The surface covered by this nanobody was mostly β-strand, with a few adjoining loops, and it mixed hydrophobic side chains with polar and charged ones. It belonged to a lipocalin family protein from Chitinophagaceae.

Target sequence: MKKMILSMVAFAALVYSCSKDDDKDSTNELIVGKWSMESQYRNVVTNNVGKRDTTKFPAGIQTWEFTSNGKAYIYVMTAGGAARDTGDYSISGSNVIIKQKALADTFKLVTISSSSLQAYKKLISSSTKYTEYWFNYKKQ

Starting nanobody: QVQLVETGGGLVQPGGSLRLSCTASGFTVRDYFMTWYRQAPGKQRELVAVIVPKTDATNYTDSVRGRFTISRDNTKNMVYLQMNSLKPEDTAVYYCNVLRSFSWGQGTQVTVSS

Here is the predicted structure of the unmutated complex.
Amino acid sequence: MKKMILSMVAFAALVYSCSKDDDKDSTNELIVGKWSMESQYRNVVTNNVGKRDTTKFPAGIQTWEFTSNGKAYIYVMTAGGAARDTGDYSISGSNVIIKQKALADTFKLVTISSSSLQAYKKLISSSTKYTEYWFNYKKQ
Amino acid sequence: QVQLVETGGGLVQPGGSLRLSCTASGFTVRDYFMTWYRQAPGKQRELVAVIVPKTDATNYTDSVRGRFTISRDNTKNMVYLQMNSLKPEDTAVYYCNVLRSFSWGQGTQVTVSS
Repeated sequence: MKKMILSMVAFAALVYSCSKDDDKDSTNELIVGKWSMESQYRNVVTNNVGKRDTTKFPAGIQTWEFTSNGKAYIYVMTAGGAARDTGDYSISGSNVIIKQKALADTFKLVTISSSSLQAYKKLISSSTKYTEYWFNYKKQ
Repeated sequence: QVQLVETGGGLVQPGGSLRLSCTASGFTVRDYFMTWYRQAPGKQRELVAVIVPKTDATNYTDSVRGRFTISRDNTKNMVYLQMNSLKPEDTAVYYCNVLRSFSWGQGTQVTVSS
């Protein structure tokens, strides 16, 4: 680990530093790569009553790729080959914002590690109905 | 906010036809990959068809190629799935989706049985 440091004056002060790294906001590093959709949890709430389901997906059916230079690629596997579309992403706190053309969408990262990612989105339909989604990904 | 509403499902005999409709709001269907997925009870959700942004180019999973046609009407901001020569194996809930979205609506049920 153990990358780097920052800084104050570069040097005289470093003799005591335990190398605490300040890359620990490593969401920006962890998210880079390809993520295959594995499953989705859905909770549909109507008048405070929730109905839940789970959907599992074959590996590779839908894939996000996030690059170190801020590009987000979406892949869908088809019989005629992979179809791809392109966007940009940014991270603000625990949120990933994905922009494609005129649309932006925001997902909350509930968890992220070197091998898995869970994103969350809430969609409000009315004052009495909303739907929550948890999207579970594995790193390719 | 992106919203997708599927309609047009129903009960049909083998060999019959149905046209599913997807009404989109919050974005222009011309500019994005639009997809149809389906899920039969106890099975994983599978991609059925995709239409490429700005063109009429399309792709299909092998089990529906030649029988199903995805299309869009940019003036109504709608996507369609024309399903011909339906088989019992096509029985499923059908979902429209824009590729960048992970949100699924209620879908529309298609049941093929005698």

All structures and binding effects here were predicted rather than measured, and may be mistaken. Residues are numbered sequentially along each chain, not by an antibody scheme. Each trial was made on the working design, meaning the best so far, beginning with the starting nanobody.

## Trial 1: CDR1 and CDR3

With F33→Y/R100→Y/F102→R, the binder was predicted to underperform the working design by a wide margin. Binder F33 had rested on target A83, R84 and D85, binder R100 had hydrogen-bonded to target Q100 and the I98 backbone, and binder F102 had sat among target M37, Q62, F107 and F135. The variant could not be placed reliably, but a charge in that last, largely nonpolar site was one plausible cost.

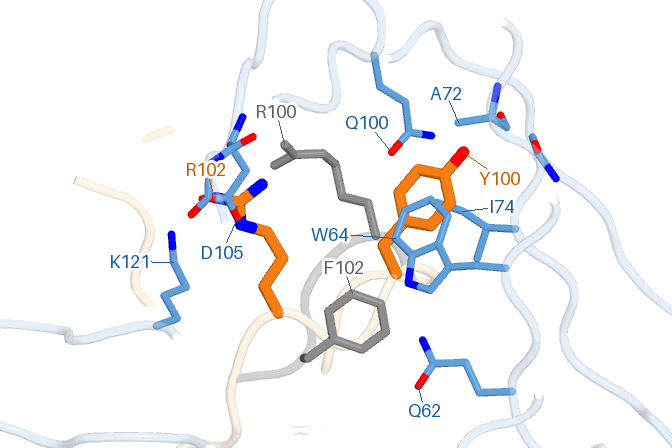
R100→Y/F102→R laid onto the earlier pose near target Q62, Q100 and D105, with old side chains gray, new ones orange and target residues blue. Here and below, any dashes link polar atoms that lie close in one sampled model; a bond that most other predictions lack is treated as absent in the text.

## Trial 2: three phenylalanines

Carrying F27→A/F33→M/F102→I, the binder plausibly bound worse, according to the prediction. Binder F27 had leaned on target L103, and all three changes exchanged a contacting ring for a nonaromatic, hydrophobic side chain. The pose was uncertain, so I could only infer that shape or size mattered at one or more of these sites.

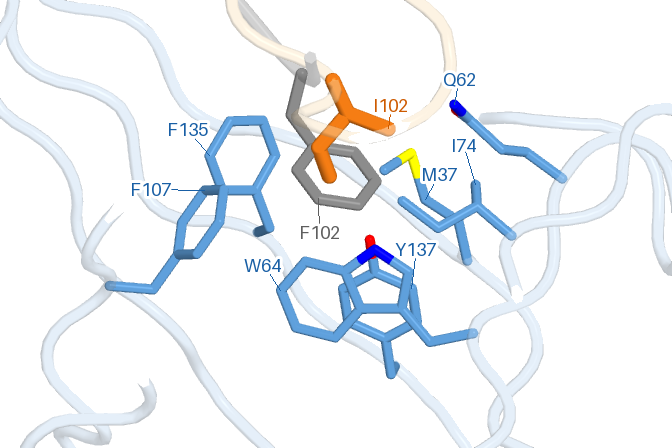
F102→I among target M37, Q62, F107 and F135.

## Trial 3: neighbours in CDR1

The binder with Y32→I/F33→E was expected to bind far less avidly than the working design. Binder Y32 had touched target Q100, K101 and L103 and hydrogen-bonded to the Q100 backbone. No dependable pose emerged, although isoleucine lacks a hydroxyl, and glutamate at 33 may have been repelled by target D85.

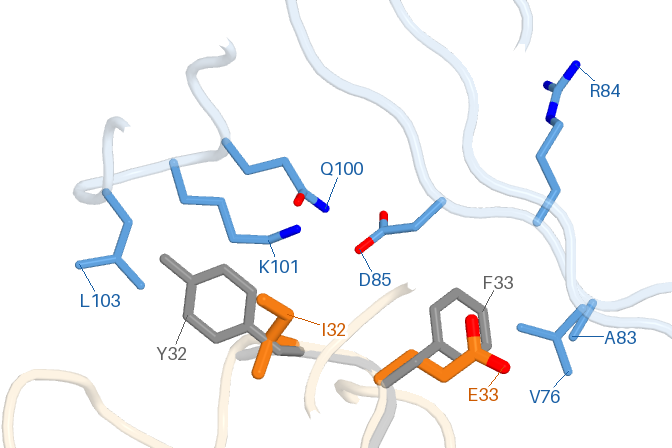
Y32→I/F33→E laid onto the earlier pose beside target R84, D85, Q100 and L103.

## Trial 4: positions 27, 33 and 102

For F27→Y/F33→Y/F102→V, the computed consequence was a large loss in binding. The tyrosines added hydroxyls to rings that had lain against target L103 and A83 to D85, while valine offered much less surface to target F107 and F135. Without a trustworthy pose, these effects could not be separated.

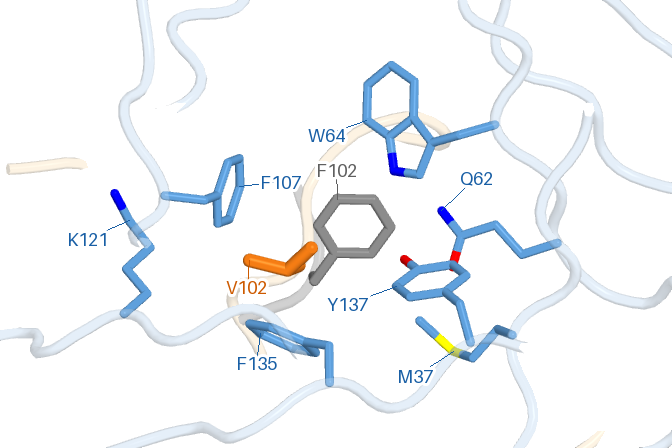
F102→V laid onto the earlier pose among target M37, F107 and F135.

## Trial 5: a stretch of CDR3

With L99→Q/R100→F/S101→P, the binder was predicted to outperform the working design. Binder position 99 traded packing on target I74 and V76 for a hydrogen bond to target Q62. Binder F100 gave up the arginine's hydrogen bonds but lay against target W64, I98, Q100, L103, A104 and D105, a partly hydrophobic patch that probably suited a ring.

Binder P101 met target L103 and D105, where serine had made no lasting contact, and may also have stiffened the loop. Binder F102 picked up target Q40. All three changes were carried forward, with the credit shared.

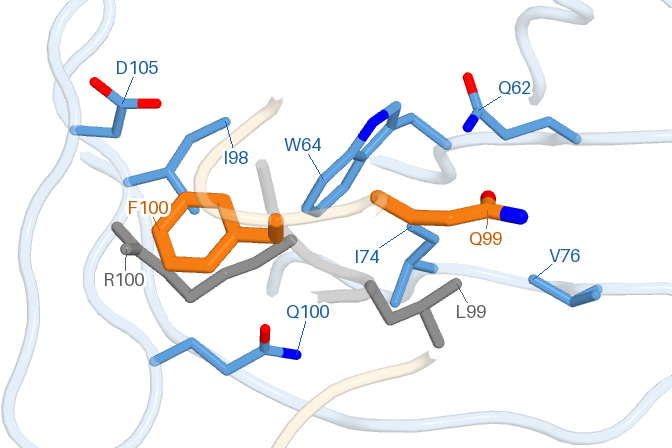
R100→F/L99→Q with target Q62, W64, I74, I98 and Q100.

## Trial 6: CDR2 and CDR3

Once V50→Y/F102→D was in place, modelling suggested much poorer binding. Binder V50 had touched target V76, and binder F102 had packed against target M37, Q40, Y133 and F135. The variant found no convincing pose. Tyrosine may have crowded its site, and aspartate would be costly to strip of water beside those target rings.

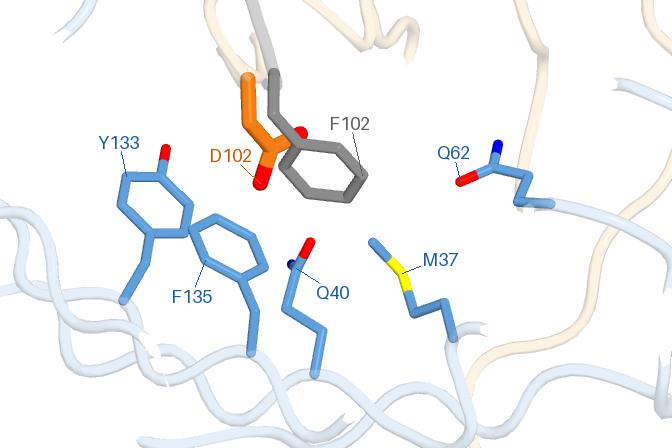
F102→D near target M37, Q40, Y133 and F135.

## Trial 7: positions 100 to 102

The F100→L/P101→S/F102→D variant was expected to hold the target far less tightly than the working design. It removed both binder rings and the intervening proline, which together had covered target residues including W64, L103 and F135. Its placement was unresolved, but lost hydrophobic packing seemed a likely cause.

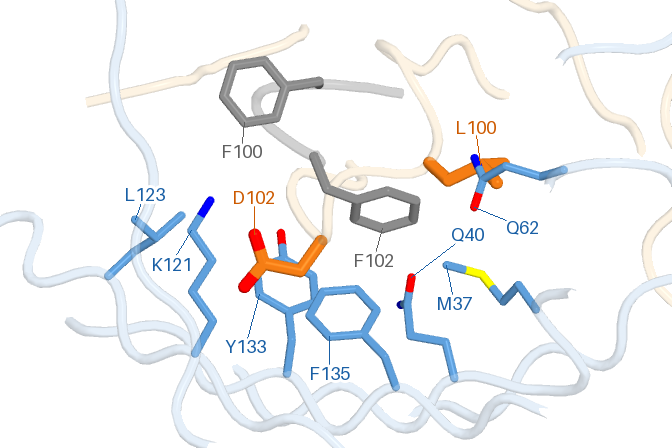
F100→L/F102→D laid onto the earlier pose near target M37, Q62, Y133 and F135.

## Trial 8: neighbours in CDR2

V52→T/P53→K brought a computed gain in binding. Binder P53 had only grazed target D85, whereas lysine formed a salt bridge with it. Binder T52 kept little of the valine's contact with target A83.

The pose also shifted. Binder D31 gained a salt bridge to target K101, and binder K54 no longer sat near that like charge. Binder T35 and Y37 met target V76 and Q62, respectively, while binder Y32 lost its hydrogen bond to the target backbone and binder V50 left target V76. Better charge pairing probably helped, and both changes were kept.

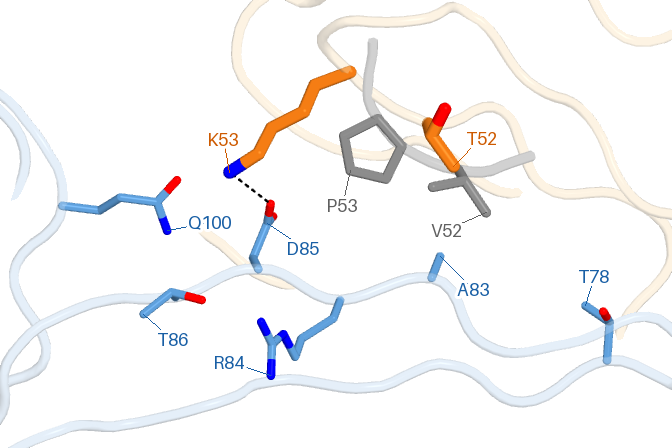
P53→K/V52→T beside target A83, R84 and D85.

## Trial 9: positions 31, 53 and 100

With D31→Q/K53→L/F100→K, the binder was predicted to fall far short of the working design. Neutral side chains could not keep the salt bridges to target K101 and D85, and lysine brought a charge to the ring's site by target I98 and L103. Any of these could have hurt, and there was no reliable pose to consult.

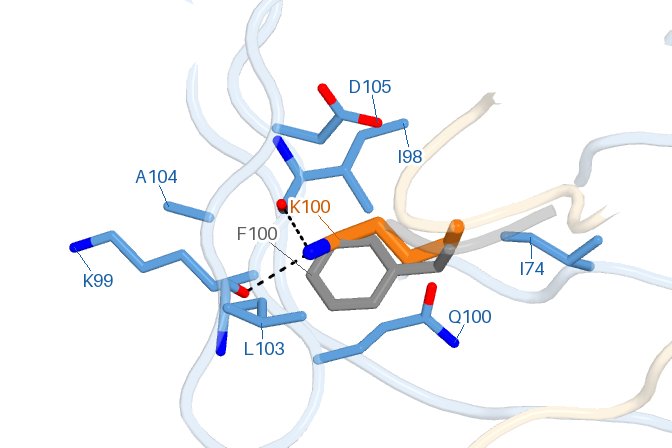
F100→K near target I98, Q100, L103 and D105.

## Trial 10: three aromatic residues

Given Y32→E/F33→Y/F100→L, the binder looked much weaker in the prediction. Binder Y32 and F100 had both covered target Q100 and L103, while binder F33 had spanned target I74, V76 and A83 to D85. The new contacts were uncertain, but removing two rings from a shared patch may have been expensive.

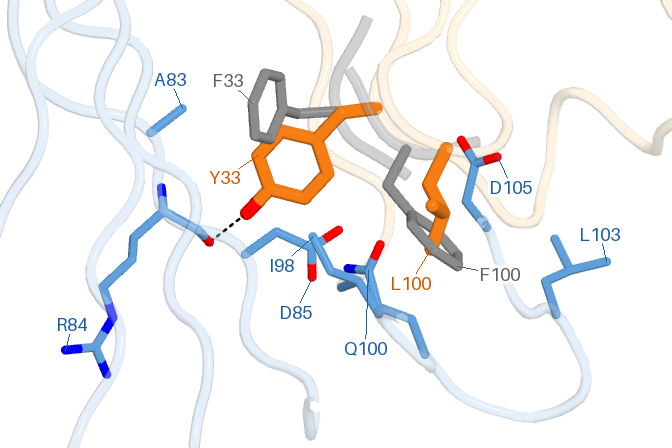
F100→L/F33→Y with target A83, R84, D85, I98 and L103.

## Trial 11: positions 101 and 102

The binder with P101→S/F102→D was expected to bind far less avidly than the working design. Binder P101 had touched target L103. Binder F102 had by now settled against target F107, K121, L123, Y133 and F135, with a backbone hydrogen bond to target D105. No clear pose emerged. I suspected the aspartate, since the starting design had accommodated serine, but neither change was isolated.

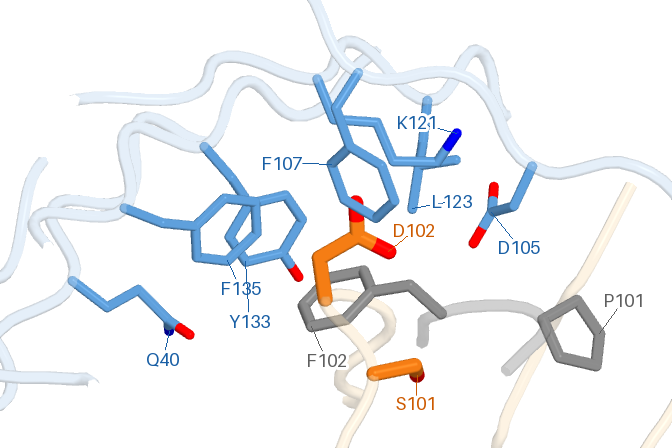
F102→D/P101→S laid onto the earlier pose by target D105, F107, Y133 and F135.

## Trial 12: positions 33, 101 and 102

The modelled effect of F33→Y/P101→S/F102→D on binding was a large loss, and the complex was again poorly defined. Adding a hydroxyl to the binder ring beside target A83 to D85 did not rescue the previous pair. Because that pair had already fared badly, this said little about tyrosine itself.

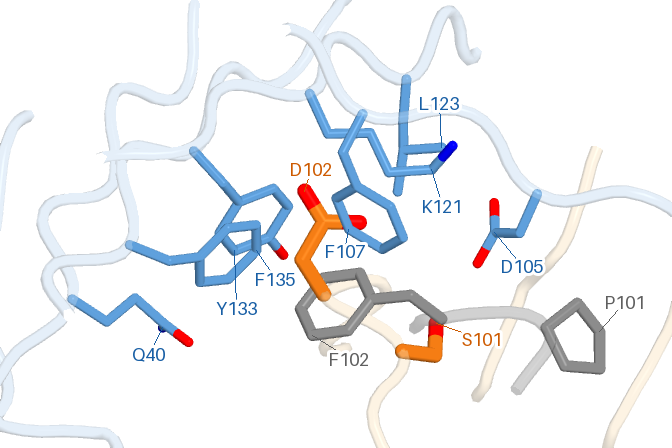
F102→D/P101→S superimposed on the earlier pose near target F107, K121, L123 and F135.

## Trial 13: positions 31, 33 and 102

With D31→N/F33→Y/F102→D, the binder was predicted to trail the working design badly. Binder P101 stayed this time, but asparagine removed the charge paired with target K101, and aspartate again replaced the ring facing target F107 and F135. Both were plausible costs, though the variant could not be positioned with confidence.

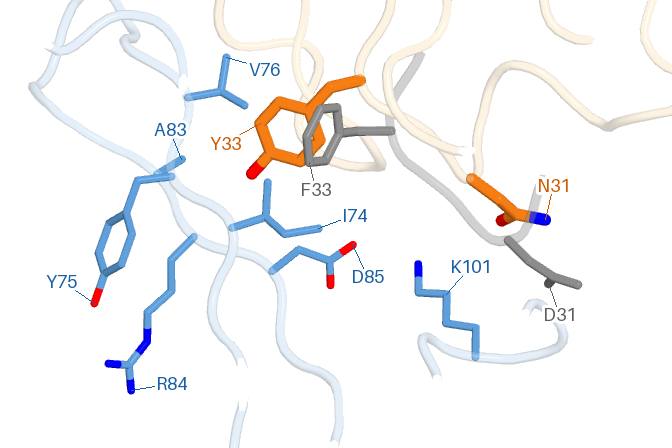
F33→Y/D31→N with target I74, V76, R84, D85 and K101.

## Trial 14: the CDR3 rings

With F100→W/F102→I in place, the prediction pointed to much worse binding. Binder W100 reached target W64 and I74 and kept I98, but left target K99, Q100 and L103 to D105. Binder I102 retained the backbone bond to target D105 and packing on F107 and F135, yet lost target K121, L123 and Y133. Binder N59 also let go of target G80. Hydrophobicity alone was apparently not enough for this pair.

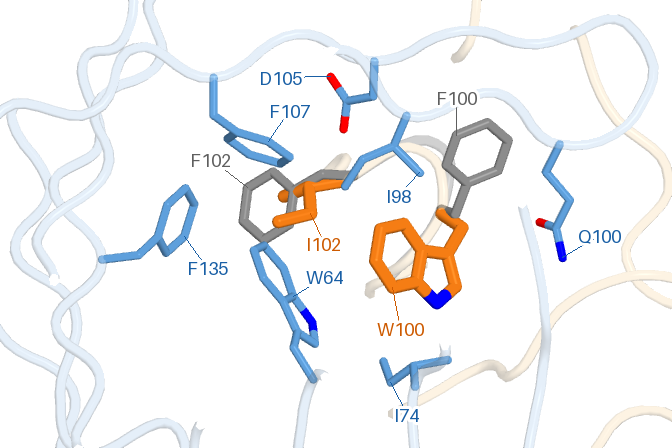
F100→W/F102→I among target W64, I74, I98, F107 and F135.

## Trial 15: CDR1 and CDR2

The D31→E/Y32→S/V50→D variant was expected to bind much more weakly than the working design. Despite keeping the charge, binder E31 scarcely reached target K101, and binder S32 lost the tyrosine's packing on target Q100 and L103. Binder position 50 moved from target A83 to T78 and hydrogen-bonded to the A79 backbone, while binder F33 lost target I74 and R84. The new contacts apparently could not make up for a loosened CDR1.

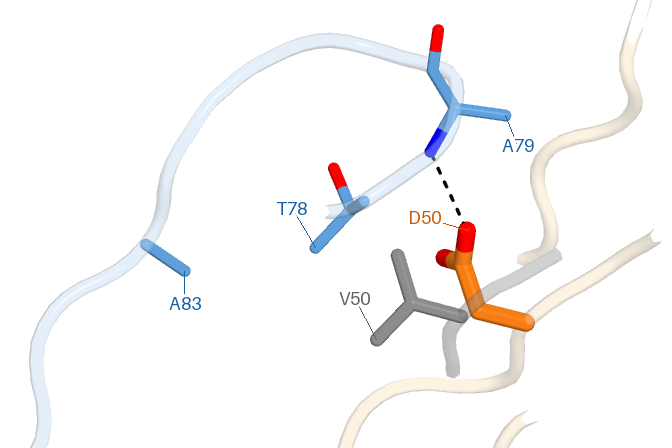
V50→D beside target T78, A79 and A83.

## Trial 16: positions 53, 99 and 100

K53→P/Q99→L/F100→R, which restored three starting residues, gave a large computed loss in binding. Binder P53 touched target D85 without a salt bridge, and binder L99 kept the glutamine's contacts with target Q62 and I74. Binder R100 hydrogen-bonded to target Q100 and met I74 and I98, but no longer covered target L103 to D105. The pose shifted and binder D31 lost its bridge to target K101, suggesting that the loops depended on one another.

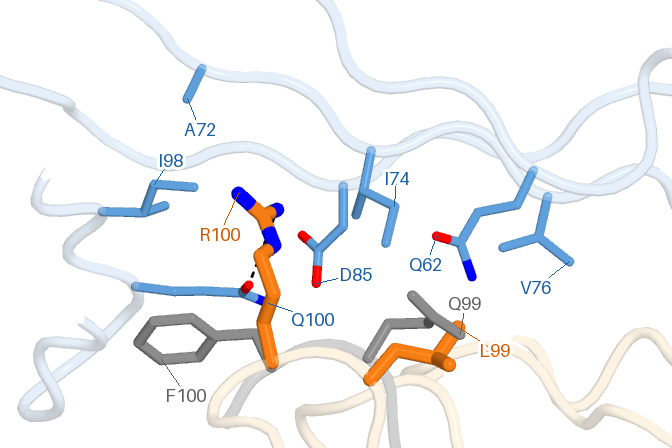
F100→R/Q99→L with target Q62, I74, I98 and Q100.

## Trial 17: positions 54, 57 and 97

With K54→G/A57→I/N97→Y, the binder was predicted to do better than the working design. Binder I57 reached target T78, where alanine had made no steady contact. Binder Y97 packed against and hydrogen-bonded to target Q62, which asparagine had only brushed. Position 54 had no persistent partner before or after.

Binder N59 gained a hydrogen bond to the target M77 backbone, and binder V50 took over target V76 from binder T35 and L47, although binder R45 lost a hydrogen bond to target T55. The longer side chains plausibly filled gaps, and all three changes were carried forward.

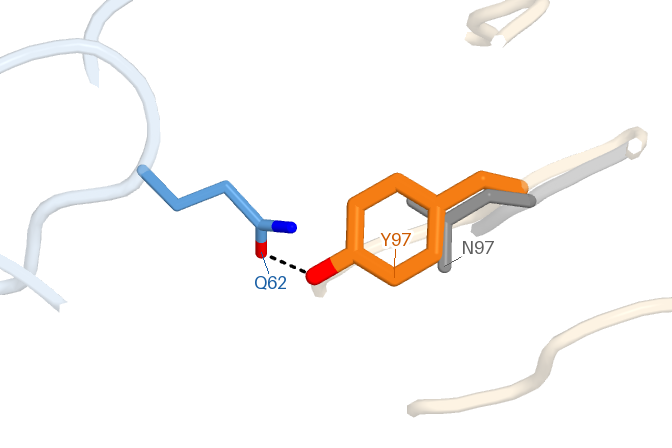
N97→Y beside target Q62.

## Trial 18: positions 31, 50 and 97

Carrying D31→R/V50→L/Y97→S, the binder was modelled as binding far worse. Binder R31 put a like charge beside target K101 in place of the salt bridge, and binder S97 fell short of target Q62. Binder L50 kept target V76 and added A83, but binder I57 lost target T78 and binder N59 its bond to target M77. Repulsion and lost contacts probably outweighed the new hydrogen bonds from binder Y32 and R45.

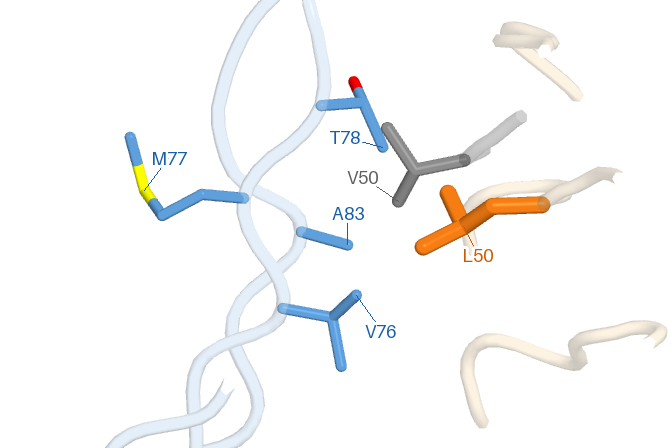
V50→L with target V76, M77, T78 and A83.

## What the predictions favored

The best design came from trial 17 and was predicted to bind far better than the start, with a confidently modelled interface. It combined V52→T/P53→K/K54→G/A57→I/N97→Y/L99→Q/R100→F/S101→P.

Final sequence: QVQLVETGGGLVQPGGSLRLSCTASGFTVRDYFMTWYRQAPGKQRELVAVITKGTDITNYTDSVRGRFTISRDNTKNMVYLQMNSLKPEDTAVYYCYVQFPFSWGQGTQVTVSS

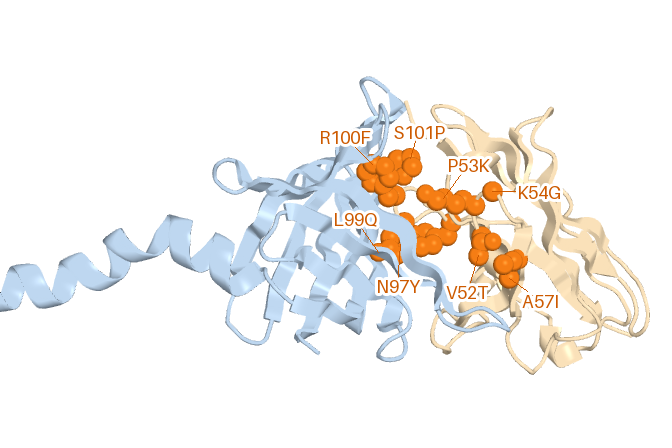
The whole final complex, with the target pale blue, the binder pale orange and side chains that differ from the start as orange spheres.

The predictions favored a CDR3 built around F100, P101 and F102. The first ring lay on the target patch around W64, I98 and L103, and the second against target F107, L123, Y133 and F135. Beside them, side chains able both to pack and to hydrogen-bond did well: binder Y97 bonded to target Q62, and binder Q99 to the target T63 backbone.

Around that core, they favored complementary charges, with binder D31 facing target K101 and binder K53 facing target D85. Binder Y32 and F33 supplied aromatic cover for target L103 and the A83 to D85 strand, while aliphatic V50 and I57 on the binder met target V76 and T78. The binder's framework extended the interface through Y37, Q44, R45 and W104, around target T55 to F57.

Because changes always came in groups, the warnings are inferences. The predictions argued against charged or smaller side chains at binder 100 and 102, against assuming that any hydrophobic residue would fit there, against stripping the CDR1 rings, and against breaking either salt bridge or placing a positive charge beside target K101.